# Mutating a nanobody against a Fundicoccus ignavus FeS cluster biogenesis protein

A loop asparagine stood out in this site on the FeS cluster biogenesis domain-containing protein of Fundicoccus ignavus, where both CDR1 and CDR3 of the starting nanobody hydrogen-bonded to it. All structures and binding outcomes here were computed rather than measured.

Target sequence: MMELTFTEAAVSALSERHAVNQLSLFYDAGTEVCACANSGVFRLIANDNNDPYDTIIDTNLGQVKAQGWAMIYLDAHNVIDYSSDRHSFVLKSERGFLNLNLSLKVLPNETVASK

Starting nanobody: QVQLVETGGGLVQAGGSLRLSCAASGNLSSAYVRGWFRQAPGKQRELVAAIAPFGQTNYADSVKGRFTISRDNTKGSVYLQMNSLKPEDTAVYYCAAGTNLTSEEAYDYWGRGTQVTVSS

The two are predicted to dock like this:
Amino acid sequence: MMELTFTEAAVSALSERHAVNQLSLFYDAGTEVCACANSGVFRLIANDNNDPYDTIIDTNLGQVKAQGWAMIYLDAHNVIDYSSDRHSFVLKSERGFLNLNLSLKVLPNETVASK
Amino acid sequence: QVQLVETGGGLVQAGGSLRLSCAASGNLSSAYVRGWFRQAPGKQRELVAAIAPFGQTNYADSVKGRFTISRDNTKGSVYLQMNSLKPEDTAVYYCAAGTNLTSEEAYDYWGRGTQVTVSS
């Protein structure tokens, strides 16, 4: 089945950013004038308690939430790495790079900061 | 070469406790999931507990509430605290390192195992 793995560099970069809980791989379809195009991008979100996720990916970090309909944009073997040269996460697969600038958003921790 | 070494096995009475330790020699990546498996005579090896780099865990139903897995990322060590032991827990216990919390096939490195024997 589809696999997702974080490299040691990605794990270290997540730890440095305190992005270690409630990880989601979110496909942001955008809000452009024409939403009919497949112009979205994957993003990482930490401390994510939102509802759009109906799928779980088993990873070396544990369960990562995902949107089931967006899994078609991944390949069989996907890797999230961190590039120190680019100062960014990257998403790659057996076919090459899927996103050279995979953004990370760390949401406020609900036990401390939210409602 | 990476080697995983289990310690802390032995003979214990039912209801007792044991703590297993797993040390890694060599350069084992901290991004690996660490796990404990066990194999009783004549049975298939089964997952007991696994822990991810940031602390997410998975336990076999048969040990939930009795066993606790933990890891020390600084030392690269992994521990299994086994409480309320039963004769059914008698097995060879293996530590392992892999890429997910659930599938034995995802585990790349294995220790030689340590015997745990629980007498009635």
């Amino acid at each position: 089945m589809m696999e997702l793995t974080f490299t040691e560099a990605a794990v270290s970069a997540l730890s440095e950013r305190h992005a270690v809980n409630q990880l989601s791989l979110f496909y942001d379809a955008g809000t452009e004038v024409c939403a009919c195009a497949n112009s979205g991008v994957f993003r990482l979100i930490a401390n994510d308690n939102n509802d759009p996720y109906d799928t779980i990916i088993d990873t070396n970090l544990g369960q990562v939430k995902a949107q089931g309909w967006a899994m078609i944009y991944l390949d069989a073997h996907n890797v999230i790495d961190y590039s120190s040269d680019r100062h960014s996460f990257v998403l790659k697969s057996e076919r090459g790079f899927l996103n050279l600038n995979l953004s990370l958003k760390v949401l406020p921790n609900e036990t401390v900061a939210s409602k | 070469q990476v080697q995983l070494v289990e310690t802390g096995g032995g003979l214990v009475q039912a209801g007792g406790s044991l703590r297993l330790s797993c040390a890694a020699s060599g350069n084992l990546s901290s991004a690996y999931v660490r796990g404990w498996f066990r194999q009783a005579p004549g049975k298939q090896r089964e997952l007991v507990a696994a822990i991810a780099p940031f602390g997410q865990t998975n336990y076999a139903d048969s040990v939930k509430g009795r066993f606790t897995i933990s890891r020390d990322n600084t030392k690269g060590s992994v521990y299994l605290q086994m409480n309320s032991l039963k004769p059914e827990d008698t097995a060879v216990y293996y530590c392992a390192a892999g890429t997910n919390l659930t599938s034995e096939e995802a585990y790349d490195y294995w220790g030689r195992g340590t015997q745990v024997t629980v007498s009635s």

Numbering runs sequentially along each chain, without an antibody scheme, and all mutations were in the binder. In CDR1, Ser29 hydrogen-bonded to target Glu8, while Ala31 and Val33 met that asparagine, Asn60. CDR2 covered target Leu61, with binder Phe54 reaching into a largely hydrophobic patch. CDR3 followed the target from Asp58 to Gly62.

## Round 1: p.Pro53Lys, p.Phe54Leu, p.Thr102Val

Once p.Pro53Lys, p.Phe54Leu and p.Thr102Val were introduced, the nanobody became a far weaker predicted binder. Pro53 had rested on target Leu61, Phe54 had covered target Val11, Leu14, Ser15, Val20 and Leu61, and Thr102 had grazed target Asp58. No reliable pose emerged. Adding charge and removing a ring beside hydrophobic surface may both have hurt.

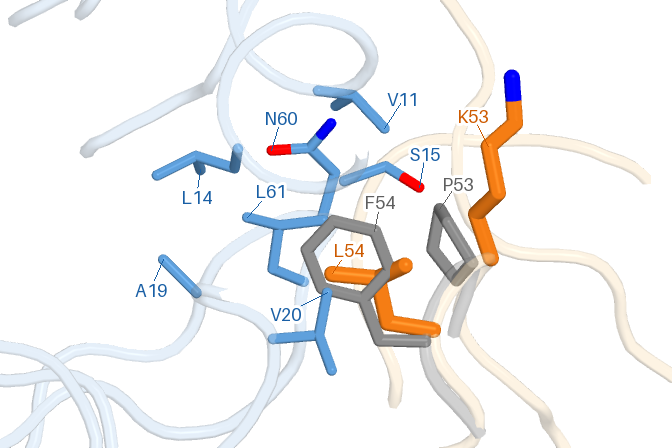
Mutations p.Phe54Leu and p.Pro53Lys on the earlier pose, with old side chains gray, new ones orange, and target residues including Val11, Leu14 and Leu61 blue. Each close-up shows one of several predicted models, with close polar atoms joined by dashes; the text follows the consensus of the predictions, so the two can differ.

## Round 2: p.Pro53Phe

With p.Pro53Phe, the modelled complex seemed far more loosely bound than the start, which remained the running best. The variant could not be placed with confidence. Compact proline had fitted against target Leu61, where a phenyl ring may have lacked room.

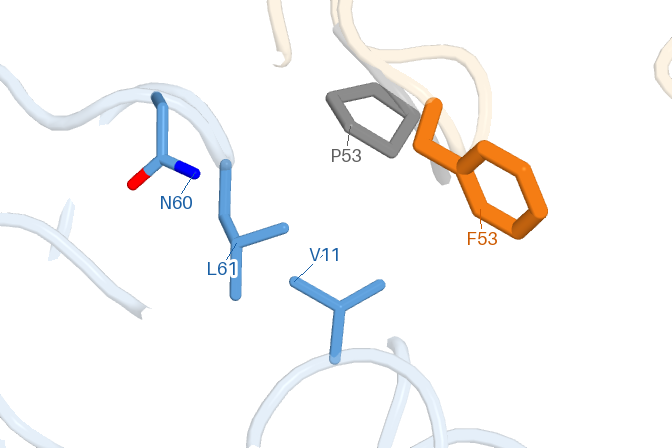
Mutation p.Pro53Phe on the earlier pose, with target Val11, Asn60 and Leu61.

## Round 3: p.Ser30Arg

The change was p.Ser30Arg, and the binder's predicted hold became far looser. Ser30 in CDR1 had only brushed target Glu8. Arginine could in principle pair with that acid, but there was no dependable pose to show a pairing or explain the loss.

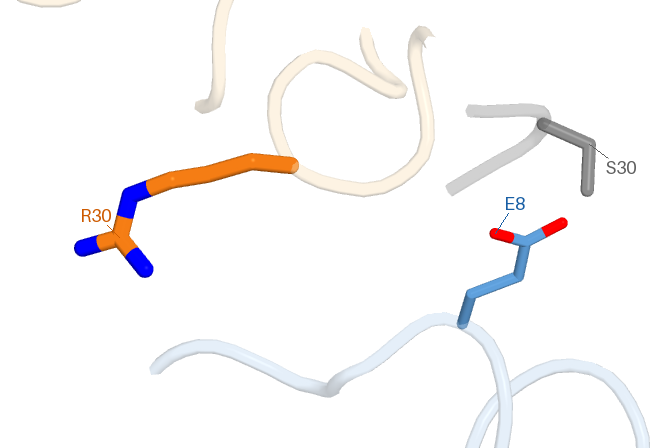
Mutation p.Ser30Arg on the earlier pose, with target Glu8.

## Round 4: p.Ala31Gly, p.Pro53Ile, p.Asn100His

Built from the running best, the variant with p.Ala31Gly, p.Pro53Ile and p.Asn100His was predicted to be much the weaker binder. Ala31 had lain against target Glu8 and Val11, Pro53 against target Leu61, and Asn100 against target Asp58. The new pose was uncertain. Gaining glycine and losing proline could have loosened the loops, though no mutation could be singled out.

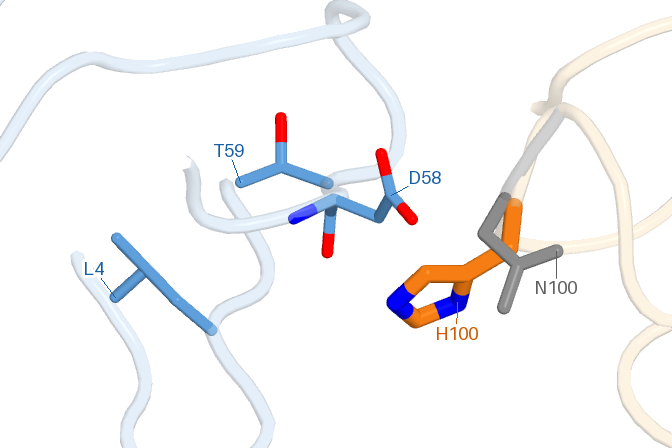
Mutation p.Asn100His on the earlier pose, with target Leu4, Asp58 and Thr59.

## Round 5: p.Ala31Val, p.Ala52Ser, p.Pro53Val

Once p.Ala31Val, p.Ala52Ser and p.Pro53Val went in, computed binding became far weaker, and no trustworthy pose remained. Valine may have crowded Ala31's place beside target Glu8 and Val11, or polar serine may have suited target Leu61 less than Ala52 had. The contribution of Val53 could not be separated.

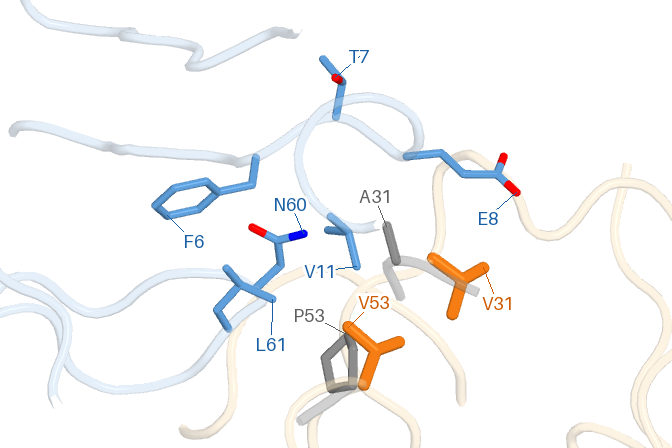
Mutations p.Ala31Val and p.Pro53Val on the earlier pose, with target Glu8, Val11, Asn60 and Leu61.

## Round 6: p.Ser30Tyr

With p.Ser30Tyr, the predicted complex seemed much more loosely bound, and its arrangement was unresolved. Serine's marginal contact with target Glu8 did not explain this. Together with the arginine result, it suggested that this part of CDR1 tolerated large side chains poorly.

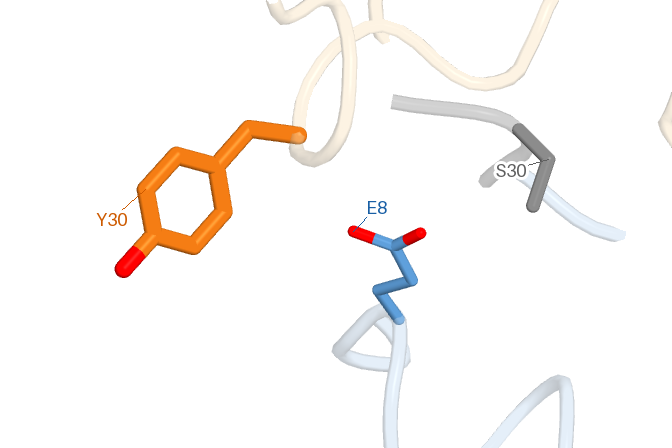
Mutation p.Ser30Tyr on the earlier pose, with target Glu8.

## Round 7: p.Val33Thr

The mutation was p.Val33Thr, and its computed effect was a far looser hold. Val33 in CDR1 had leaned on target Asn60, and the variant gave no credible pose. Threonine has nearly valine's shape but swaps a methyl for a hydroxyl, so polarity was a likelier cause than size.

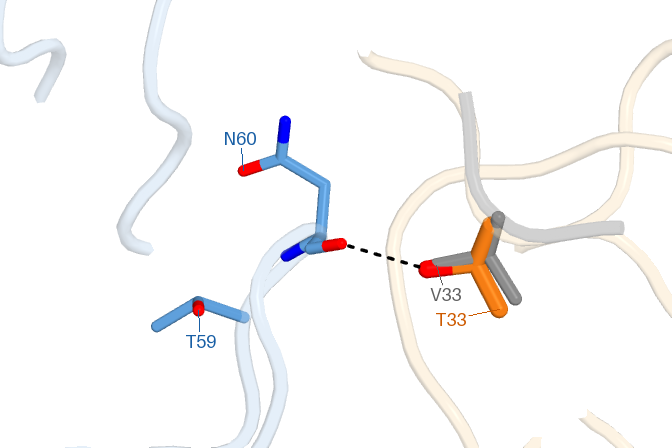
Mutation p.Val33Thr, with target Thr59 and Asn60.

## Round 8: p.Pro53Trp

The p.Pro53Trp variant was built from the running best, still the start, and was by far the weaker predicted binder. It could not be positioned reliably. As with phenylalanine, a large rigid ring probably overfilled the space beside target Leu61.

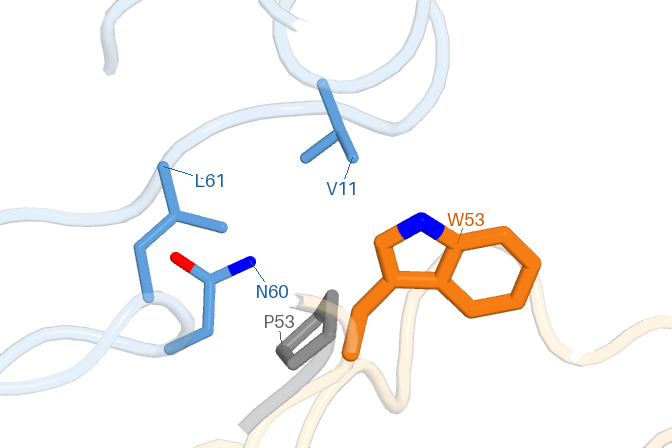
Mutation p.Pro53Trp on the earlier pose, with target Val11, Asn60 and Leu61.

## Round 9: p.Ala31Ser, p.Pro53Val, p.Thr99Lys

Once p.Ala31Ser, p.Pro53Val and p.Thr99Lys were introduced, the nanobody became a tighter predicted binder, and all three were carried forward. Val53 kept proline's contact with target Leu61, added Val11 and Asn60, and made a main-chain hydrogen bond with the Asn60 backbone. Unlike proline, valine has a backbone NH to donate, which may explain that bond.

Ser31 lost target Val11 but kept its Glu8 contact and its backbone bond to Asn60. Lys99 in CDR3 retained its own backbone bond to target Asn60 and reached Thr5. Elsewhere, the backbones of binder Leu101 and Thr102 gained hydrogen bonds to target Asp58, while Phe54 left target Ser15. The credit belonged to the combination, especially as Val53 had fared badly with other partners in round 5.

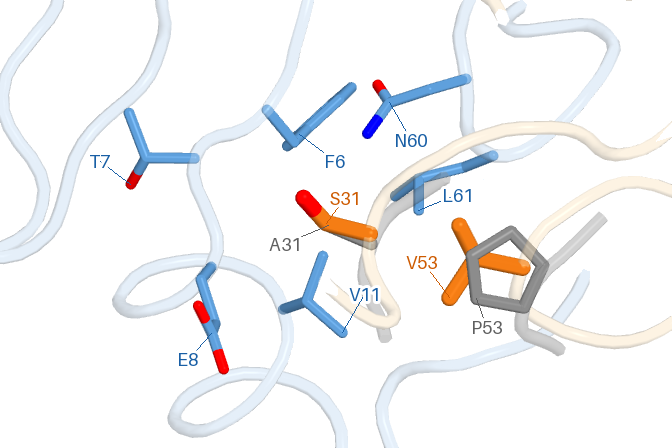
Mutations p.Ala31Ser and p.Pro53Val, with target Glu8, Val11, Asn60 and Leu61.

## Round 10: p.Ser31Thr

With p.Ser31Thr, the modelled complex seemed far more loosely bound than the new running best. Ser31 had sat against target Glu8 with its backbone bonded to target Asn60. The extra methyl may have disturbed that fit, but no convincing pose was available to check.

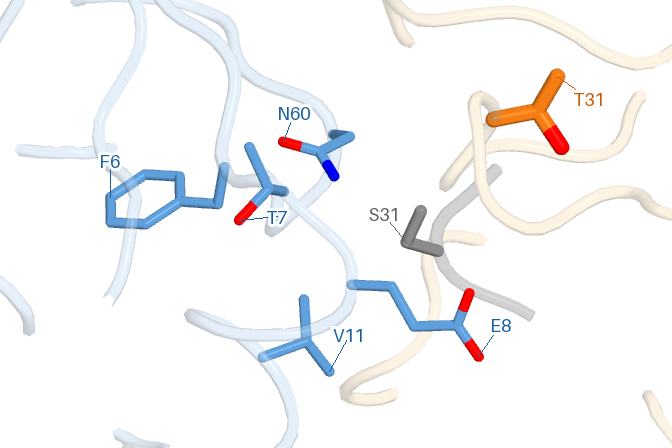
Mutation p.Ser31Thr on the earlier pose, with target Glu8, Val11 and Asn60.

## Round 11: p.Lys99Arg

The change was p.Lys99Arg, and the predicted hold became tighter. Arg99 preserved lysine's contact with target Thr5 and backbone bond with Asn60, and added a salt bridge to target Glu3. Its longer reach and broad guanidinium group probably brought the charge to an acid that lysine had missed. This variant became the running best.

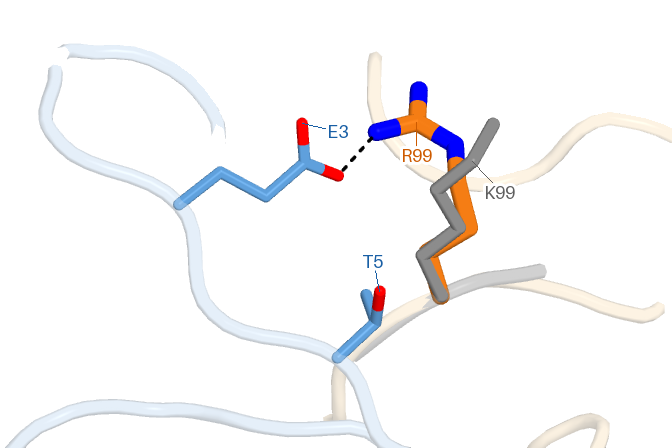
Mutation p.Lys99Arg, with target Glu3 and Thr5.

## Round 12: p.Val53His

Made from the running best, the p.Val53His variant was expected to be the weaker binder. His53 touched target Val11 but gave up Leu61 and Asn60, including the backbone bond. Binder Ser31 also came off target Glu8, although Phe54 regained target Ser15. The larger, more polar ring apparently unseated CDR2.

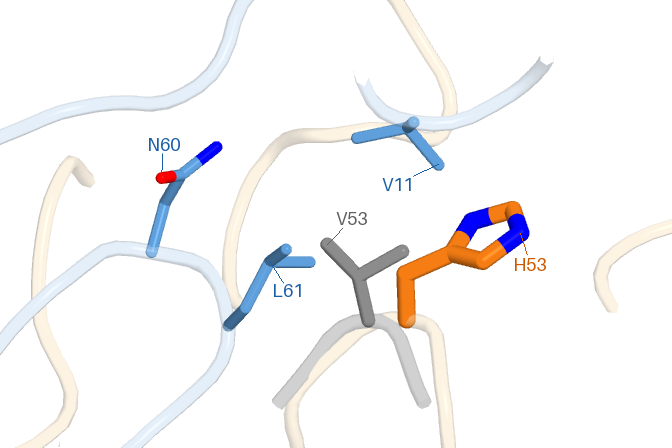
Mutation p.Val53His, with target Val11, Asn60 and Leu61.

## Round 13: p.Asn100Ser

Once p.Asn100Ser was introduced, predicted binding became much weaker. Asn100 in CDR3 had nestled against target Asp58 and Thr59, whereas serine offered only a hydrogen bond to Asp58. Binder Val53 also lost target Leu61 and its backbone bond to Asn60, and Ser31 lost target Glu8. Asparagine's packing may therefore have helped seat the other loops.

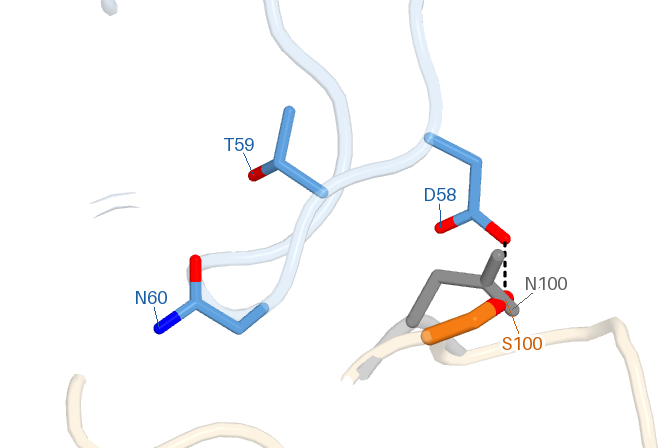
Mutation p.Asn100Ser, with target Asp58, Thr59 and Asn60.

## Round 14: p.Ser31Glu, p.Leu101Tyr, p.Ser103Thr

With p.Ser31Glu, p.Leu101Tyr and p.Ser103Thr, the computed complex seemed far more loosely bound. Glu31 put a negative charge beside target Glu8, which lost its hydrogen bond with binder Ser29. Tyr101 kept target Gly62 and added Gln63 but dropped the backbone bond to Asp58. Thr103, like serine, only skimmed target Asp58. Repulsion and the lost bonds plausibly shared the blame.

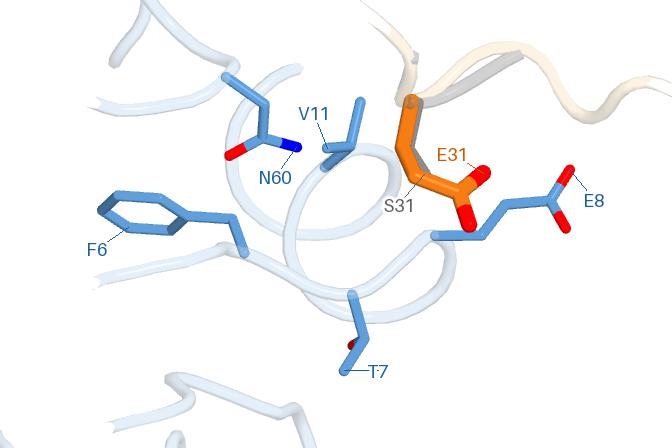
Mutation p.Ser31Glu, with target Glu8, Val11 and Asn60.

## Round 15: p.Ser31Thr, p.Val53Pro, p.Arg99His

The changes were p.Ser31Thr, p.Val53Pro and p.Arg99His, and the modelled hold became far looser. Thr31 found room this time and added contact with target Val11. Pro53, however, kept only target Leu61, and His99 lost target Glu3 and Thr5. The backbone bonds from binder Leu101 and Thr102 to target Asp58 also vanished. Undoing so many earlier gains probably accounted for the result.

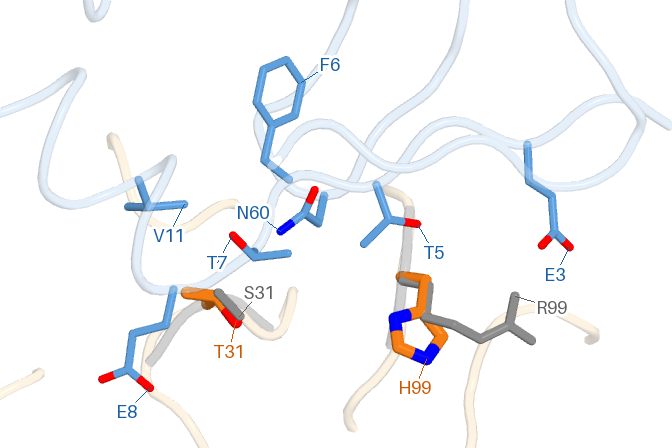
Mutations p.Ser31Thr and p.Arg99His, with target Glu3, Thr5, Glu8, Val11 and Asn60.

## Round 16: p.Val33Leu, p.Val53Met, p.Asn100Tyr

Built from the running best, the variant with p.Val33Leu, p.Val53Met and p.Asn100Tyr was a far weaker predicted binder. Both valines had touched target Asn60, and Asn100 had met target Asp58 and Thr59. Enlarging all three may have crowded that stretch, although the pose was too uncertain to tell.

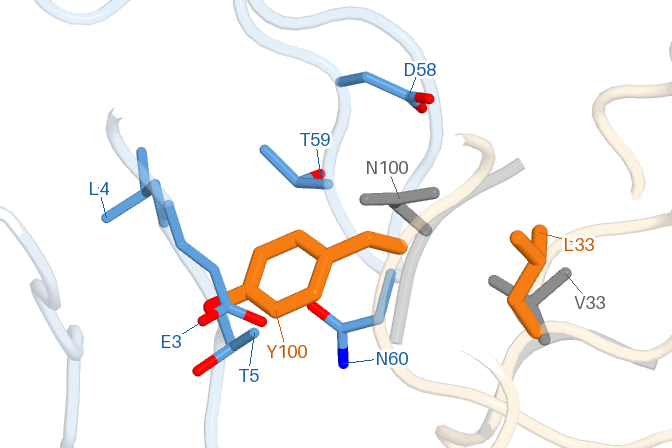
Mutations p.Asn100Tyr and p.Val33Leu on the earlier pose, with target Glu3, Asp58, Thr59 and Asn60.

## Round 17: p.Ser31Phe

Once p.Ser31Phe went in, the nanobody was predicted to bind far more weakly, with no well-defined pose. A phenyl ring probably could not occupy serine's place beside target Glu8 while the backbone stayed bonded to target Asn60.

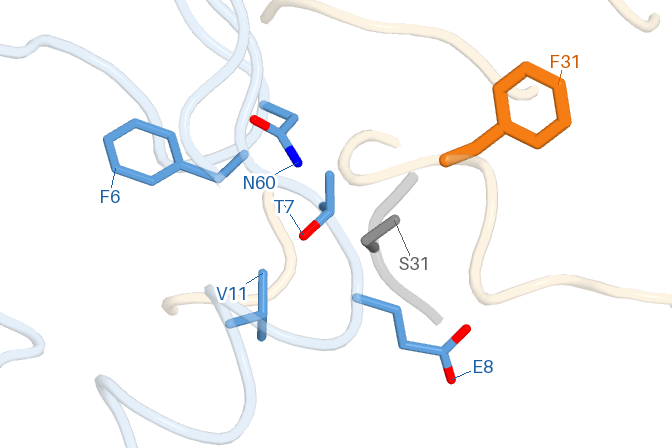
Mutation p.Ser31Phe on the earlier pose, with target Glu8, Val11 and Asn60.

## Round 18: p.Phe54Leu, p.Arg99Thr, p.Leu101Phe

With p.Phe54Leu, p.Arg99Thr and p.Leu101Phe, the modelled complex seemed much more loosely bound. Its geometry was unreliable, leaving only inference. Leu54 offered the target's hydrophobic patch less surface, Thr99 had no charge for target Glu3, and Phe101 added bulk where leucine had met target Gly62.

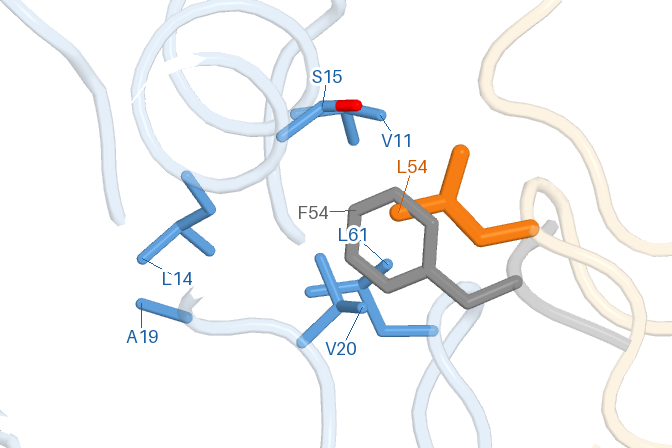
Mutation p.Phe54Leu, with target Val11, Leu14, Val20 and Leu61.

## Round 19: p.Ala52Leu, p.Gln56Asn, p.Asn100Leu

The mutations were p.Ala52Leu, p.Gln56Asn and p.Asn100Leu, and their predicted effect was a looser hold. Leu52 stayed on target Leu61, but binder Val53 lost that residue and its backbone bond to target Asn60. The shorter Asn56 gave up target Gly62 and Gln63, including a hydrogen bond to the Gln63 backbone.

In return, Leu100 reached target Glu3, Phe54 regained target Ser15, and the backbones of binder Ser30 and Leu101 bonded to target Glu8 and Thr59, respectively. The CDR2 losses apparently outweighed these gains.

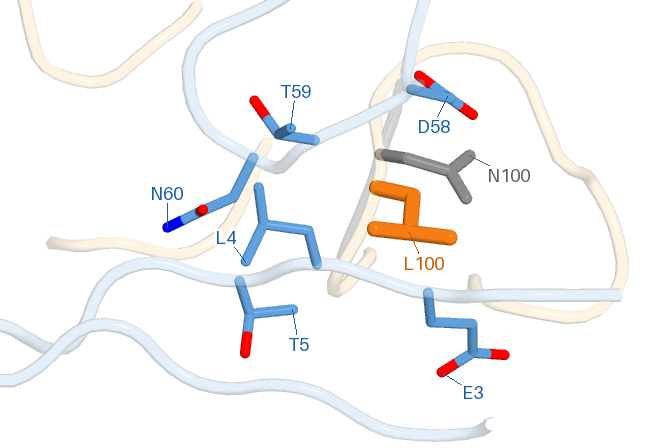
Mutation p.Asn100Leu, with target Glu3, Asp58 and Thr59.

## The design with p.Ala31Ser, p.Pro53Val and p.Thr99Arg

The overall best came from round 11. It was predicted to bind far better than the start, with a confidently modelled interface.

Final sequence: QVQLVETGGGLVQAGGSLRLSCAASGNLSSSYVRGWFRQAPGKQRELVAAIAVFGQTNYADSVKGRFTISRDNTKGSVYLQMNSLKPEDTAVYYCAAGRNLTSEEAYDYWGRGTQVTVSS

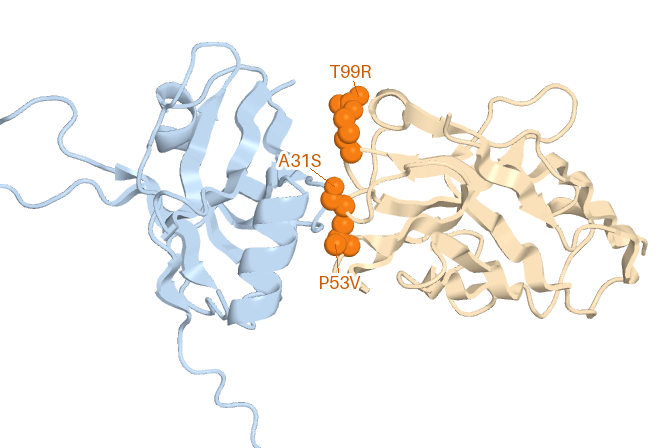
The whole final complex, with the target pale blue, the binder pale orange, and side chains that differ from the start as orange spheres.

## What this target wanted from a binder

The predictions favored backbone hydrogen bonds to target Asn60 from binder positions 31, 53 and 99, and to target Asp58 from 101 and 102. The preferred side chains were a small serine at 31, nonpolar valines at 33 and 53, arginine at 99 to pair with target Glu3, and asparagine at 100 against target Asp58 and Thr59. The best design also kept Phe54 on target Val11, Leu14, Val20 and Leu61, and Gln56 on target Gln63, though neither binder residue was mutated alone.

The predictions disfavored large side chains at binder position 30, threonine or phenylalanine at 31, a hydroxyl at 33, aromatic rings at 53 and shortening to serine at 100. An acid beside target Glu8 also looked worth avoiding, although it was tried only alongside other mutations.